An exposed β-strand poses a mixed chemical problem: its backbone offers hydrogen bonds in fixed directions, while its side chains, here alternately hydrophobic and acidic, call for different partners on either face. Such a strand runs through this site on a multi-ubiquitin domain-containing protein from Bacillota, and the binder is a nanobody. Every structure and outcome described here is computed, and none is measured.

Target sequence: MEQNFKKVYVGVELEVSPEGKVRPVSITYVDGITYEVDRVRQVTRAHATKVVGTGIRYSIVVKGKDTFLFEDEGKWFVEGHAEN

Starting nanobody: EVQLVESGGGVVQPGGSLRLSCAASGFTFSDYAMYWYRQAAGIERELIAAISIDGSTYYVDSVKGRFTISRDNSENTMYLQMNSLRAEDTGLYYCARFQGPGRPGRVIVNQFGSWGQGTLVTVSS

In silico complex, binder last:
Amino acid sequence: MEQNFKKVYVGVELEVSPEGKVRPVSITYVDGITYEVDRVRQVTRAHATKVVGTGIRYSIVVKGKDTFLFEDEGKWFVEGHAEN
Amino acid sequence: EVQLVESGGGVVQPGGSLRLSCAASGFTFSDYAMYWYRQAAGIERELIAAISIDGSTYYVDSVKGRFTISRDNSENTMYLQMNSLRAEDTGLYYCARFQGPGRPGRVIVNQFGSWGQGTLVTVSS
């Protein structure tokens, strides 16, 4: 693939349980637009090969599309492409 | 006017403990989620802990089990108990308030709001 993958940092609203478990409920991009997270399908310790080194990967649904949300040491980001 | 004043920083040895305080004024403290950030030299300010209006807590992995965030709404004060301190914990520690009123069980990360002046923590032998 010729496309570059990059981190696109986002704001995230988290639901936090009394036990300290977190669930992302919305994502806000730098332009201020907020998208609801419709569903969290899976949470895994992520070692993404193209965008992300370590941390946690959330497999989520946003506007009906599957996507990944990443967290590493309090920084939250999604995948971006140079041509997108 | 929103004011946040951090205190309790100092020089400690590795393995030591410190308790930071954040005194808040100029707003209804109990209505806002509160946050601790830290900034080491040459690094962007990073979130380390947050506490919602109902007392639910969030920690980044590097401080889980070592740091405890708490709040006392009757004293308009937030705390950070830091145990088992490491050299990598050295930095300027800021308390912060989210820009709008919070919701129970919710915190917003990468937030924009009001900040204190910071209190310096140095972990050195």

Numbering is sequential along each chain and follows no antibody scheme. Initially, CDR3 pairs with the target strand from V12 to V16, CDR2 rests alongside, and the framework meets target E73. Each mutant is made from, and compared with, the parent, meaning the best design so far. Edited residues always belong to the binder.

The first mutant combines Y58W, R103E and V109H. Y58 lies against target L14 and V22, R103 forms a salt bridge with target E13, and V109 pairs with the target's V12 backbone while touching V12, L14 and W76. The combination is predicted to be severely damaging. No reliable pose emerges; charge repulsion and a polar ring in a hydrophobic patch are both plausible causes.

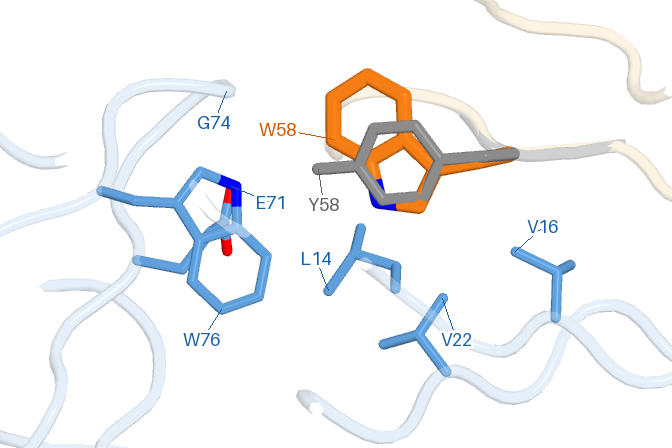
Y58W is overlaid on the parent's pose, with the old side chain gray, the new one orange and target residues, including L14, V22 and W76, blue. Throughout, dashed lines are the polar contacts of just the one model drawn; some don't hold up in repeat predictions, and the text doesn't count them.

G105N and V107K alter residues whose backbones bond to target V16 and L14, respectively. Heavy damage is predicted, and the nanobody cannot be placed with confidence. Either edit might disturb the strand pairing.

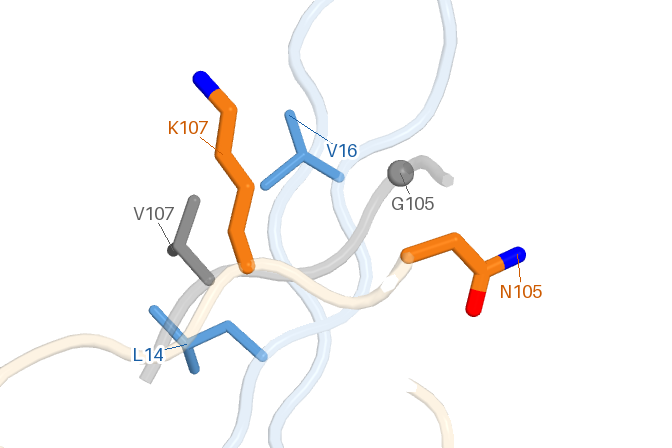
G105N and V107K are shown beside target L14 and V16.

N110V replaces an asparagine that hydrogen-bonds to the backbone of target V10. This edit is predicted to be damaging. Valine only grazes target G11, so it probably surrenders the bond without supplying enough packing in return.

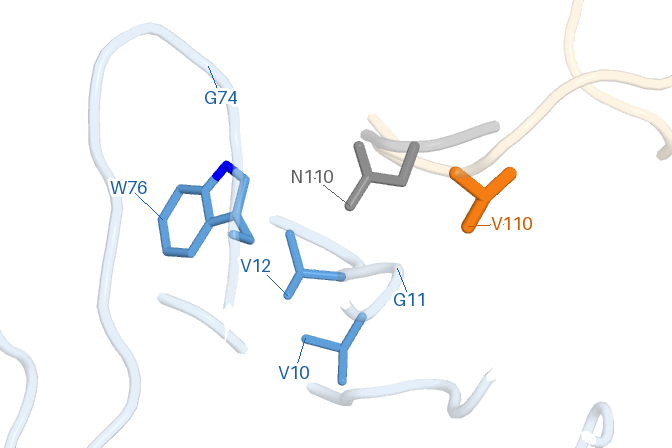
N110V is shown with target V10, G11 and V12.

G105V, V107L and V109N change the residues paired with the target backbone at V16, L14 and V12. Together they are predicted to be very damaging, leaving the pose unresolved. Backbone bonding groups survive these substitutions, which suggests that pairing also depends on suitable side chains.

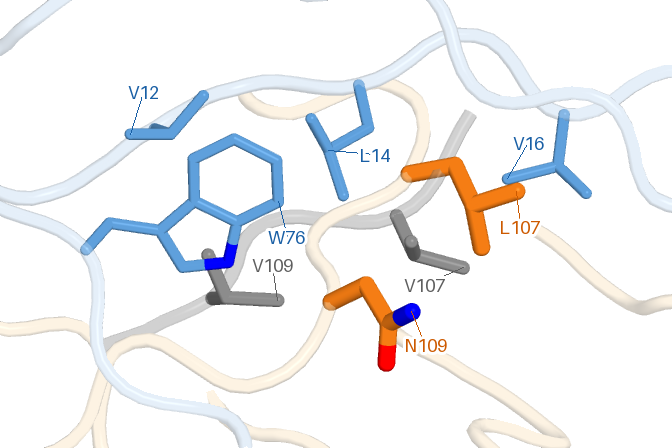
V109N and V107L appear with target V12, L14, V16 and W76.

G105A adds a methyl group to the glycine bonded to target V16. The prediction is severe damage, with no dependable pose. This position may lack room for a side chain, or may need backbone angles that only glycine adopts easily.

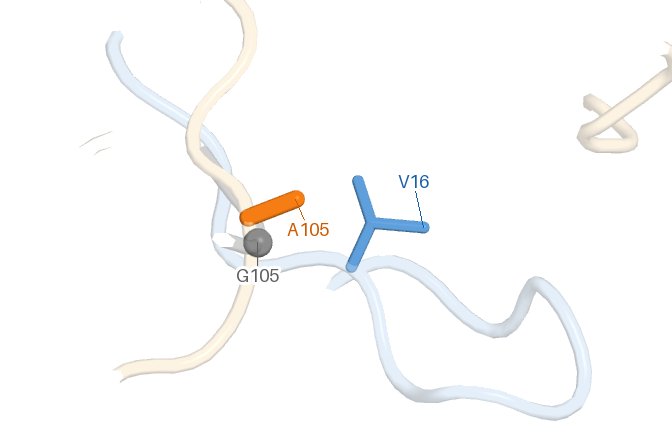
G105A is shown next to target V16.

Another mutant carries S56Q, R106Y and N110I. S56 touches target V16, N110 bonds to target V10, and R106 lies across target E13, E15 and V25, forming a salt bridge with E13. The set is predicted to be highly damaging. Without a credible complex, the loss cannot be traced to any one contact.

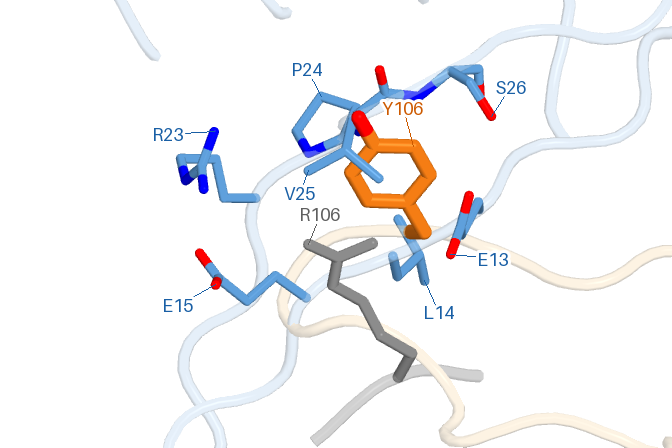
R106Y is overlaid on the parent's pose near target E13, E15 and V25.

R106N changes only that arginine, the partner of target E13. It too is predicted to be severely damaging, and the pose is uncertain. Asparagine is polar but perhaps too short to reach the glutamate while covering the strand.

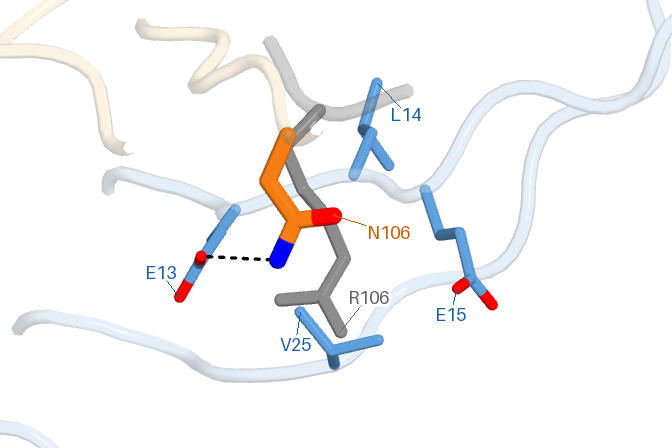
R106N appears beside target E13, E15 and V25.

In CDR2, T57K and Y58R replace a threonine that skims target V16 and G20 and the tyrosine over target L14 and V22. The pair is predicted to be strongly damaging. No trustworthy pose results, possibly because added charges suit this hydrophobic surface poorly.

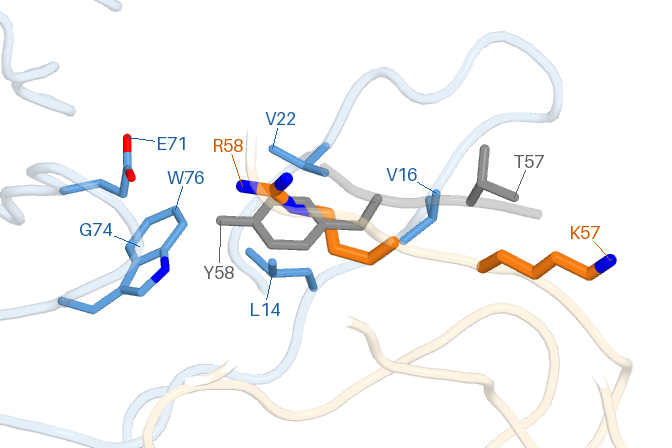
T57K and Y58R are shown with target L14, V16 and V22.

R106H returns to the arginine spanning target E13, E15 and V25. The edit is predicted to be tolerated, with essentially no change, and the parent keeps arginine. Histidine hydrogen-bonds to E13 and still rests on E13 and E15, suggesting that a polar bond plus packing can stand in for the salt bridge.

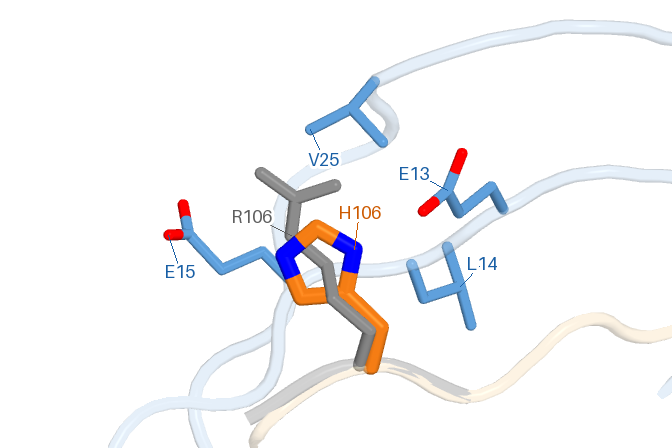
R106H is shown against target E13, E15 and V25.

S56N exchanges the serine touching target V16 for an amide. This is predicted to be advantageous, and the mutant becomes the parent. Asparagine hydrogen-bonds to the target's V16 backbone and contacts V16, S17 and P18; its extra reach probably secures this end of the strand.

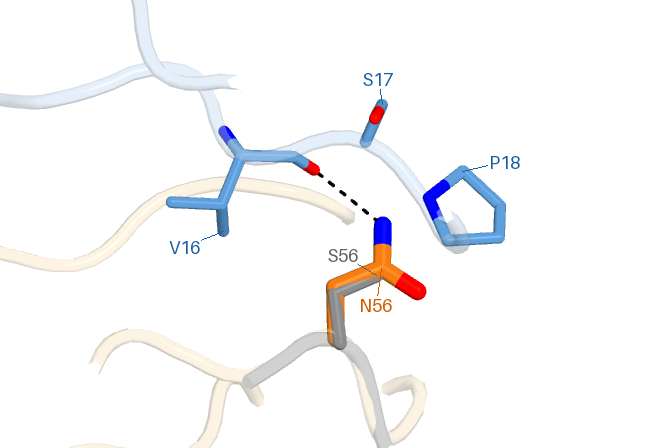
S56N appears with target V16, S17 and P18.

V107I, V109L and Q111G come next. V107 rests on target L14, V109 on target V12, L14 and W76, and Q111 only brushes target G11 and T28. The combination is predicted to be advantageous, and all three edits are carried forward. Backbone pairing persists, I107 now leans on target V16, L109 keeps the same partners, and G111 makes no lasting contact. Elsewhere, binder Y58 bonds to target E71, the binder's D61 backbone bonds to target E73, and binder N110 settles against target G11. Fuller hydrophobic packing or a more flexible loop could be responsible, but the contributions cannot be separated.

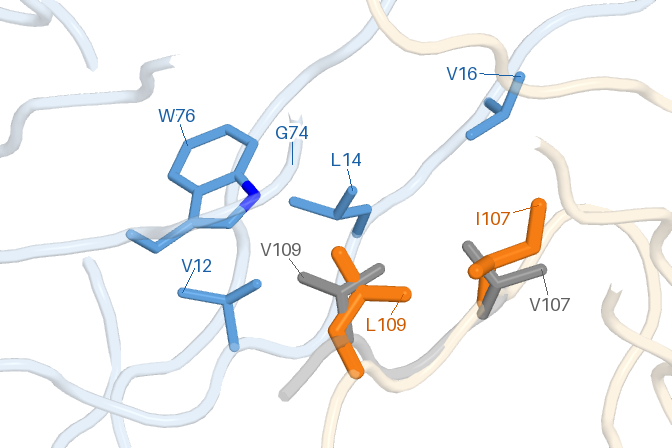
V107I and V109L are shown with target V12, L14, V16 and W76.

R103W, I107L and L109V alter a salt bridge to target E13, the contact with target V16, and the residue on target V12, L14 and W76. Severe damage is predicted. L107 and V109 retain those partners, but W103 has no stable contact, and the binder's D61 bond to target E73 and N110 contact with target G11 disappear. The lost salt bridge is a plausible contributor, although no mutant isolates it.

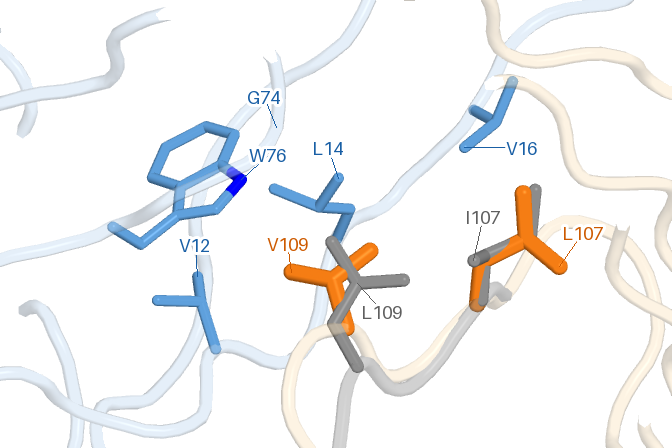
I107L and L109V appear among target V12, L14, V16 and W76.

F98R and N110M change a residue with no persistent target contact and the asparagine now resting on target G11. The pair is predicted to be advantageous and enters the parent. M110 reaches both G11 and T28 of the target, R98 stays unengaged, and binder Y58 loses its bond to target E71. Methionine may supply packing that the shorter valine could not, though an indirect effect of R98 remains possible.

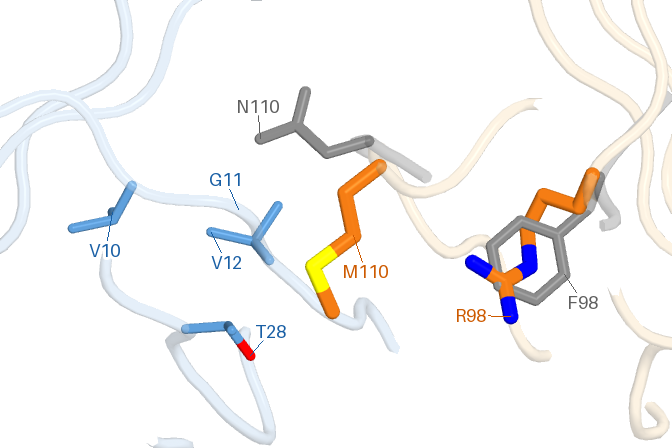
N110M and F98R are shown with target G11 and T28.

L109W enlarges the leucine seated on target V12, L14 and W76. It is predicted to be severely damaging. Tryptophan keeps the backbone bond but touches only V12, and binder Y58 also loses target W76, although binder I107 gains target L14. The indole is probably too bulky for this hydrophobic cluster.

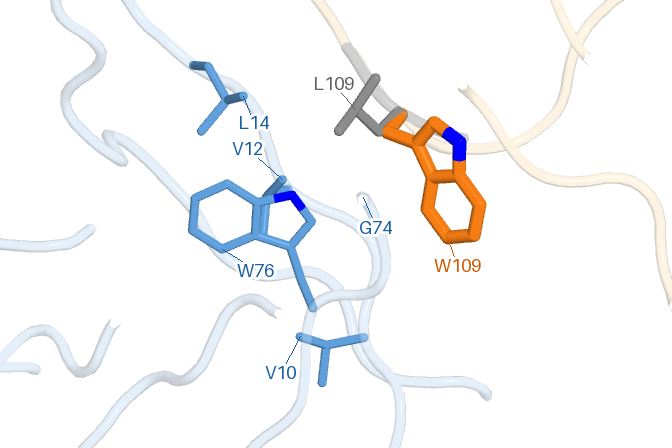
L109W appears beside target V12, L14 and W76.

R106L puts a hydrocarbon side chain where arginine covers target E13 and E15 and pairs with the charge of E13. The predicted damage is large, and no convincing pose remains. Unlike arginine or histidine, leucine cannot donate a side-chain hydrogen bond, which likely matters on this acidic face.

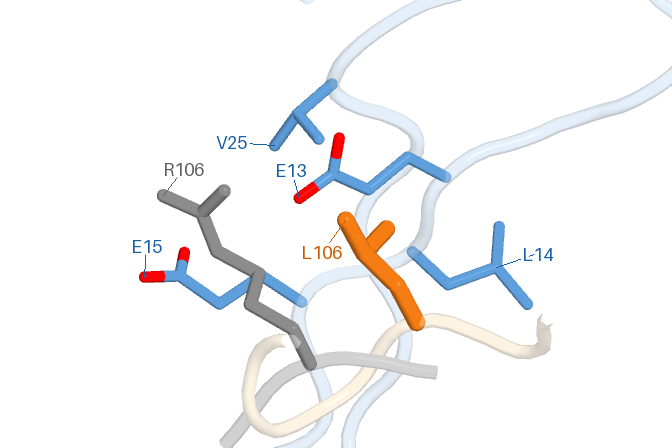
R106L is overlaid on the parent's pose by target E13 and E15.

R106S, I107D and M110N replace that same arginine, the isoleucine on target V16, and the methionine on target G11 and T28. This mutant is predicted to be highly damaging, and its placement is unreliable. Serine may fall short of target E13, while aspartate would bring charge to the hydrophobic face.

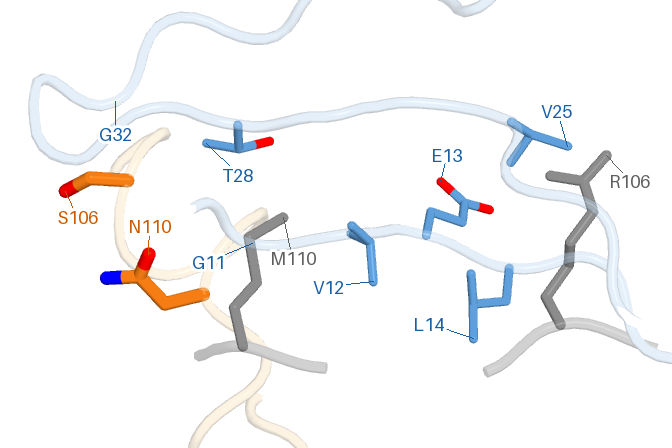
R106S and M110N are overlaid on the parent's pose near target G11, E13 and T28.

Y58F and I107Y alter the tyrosine now covering target L14, V22 and W76 and the isoleucine on target V16. Together they are predicted to be very damaging, with no well-defined complex. Crowding at position 107 could explain this, but loss of the Y58 hydroxyl cannot be excluded.

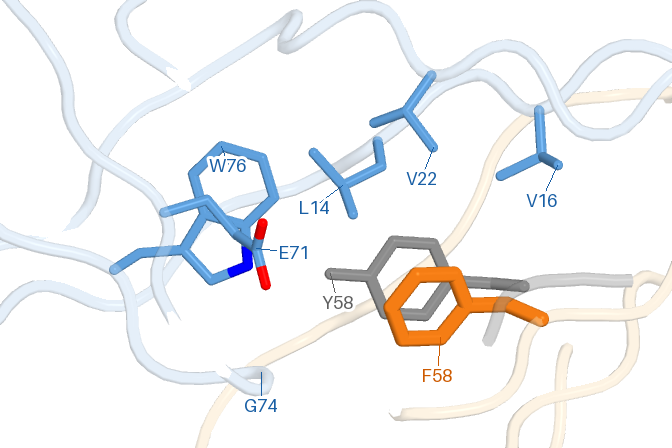
Y58F is shown with target L14, V22, E71 and W76.

The best design carries S56N, F98R, V107I, V109L, N110M and Q111G. It is predicted to be far better than the starting nanobody, and its interface is modelled with confidence.

Final sequence: EVQLVESGGGVVQPGGSLRLSCAASGFTFSDYAMYWYRQAAGIERELIAAISIDGNTYYVDSVKGRFTISRDNSENTMYLQMNSLRAEDTGLYYCARRQGPGRPGRIILMGFGSWGQGTLVTVSS

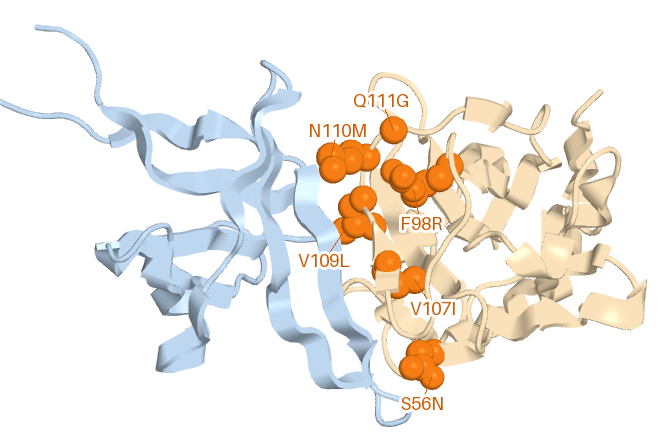
The whole final complex shows the target in pale blue and the binder in pale orange, with side chains that differ from the start as orange spheres.

The predictions favor a binder that pairs with the target strand through positions 105, 107 and 109 and matches both of its faces. On the hydrophobic face, this means moderately sized aliphatic residues, best represented by I107 and L109, with Y58 beside them. On the acidic face, it means keeping R103 and placing arginine or histidine at 106 to engage target E13. At the ends of the strand, the models favor asparagine at 56 and, in the company of R98, methionine at 110, while framework residues 60 to 62 meet target E73 and binder D61 forms a salt bridge with target R45. They argue against replacing G105 even with alanine, and against asparagine or leucine at 106, tryptophan at 109 and valine at 110. Charged or polar replacements on the hydrophobic face also look unfavorable, though that evidence comes only from combined edits.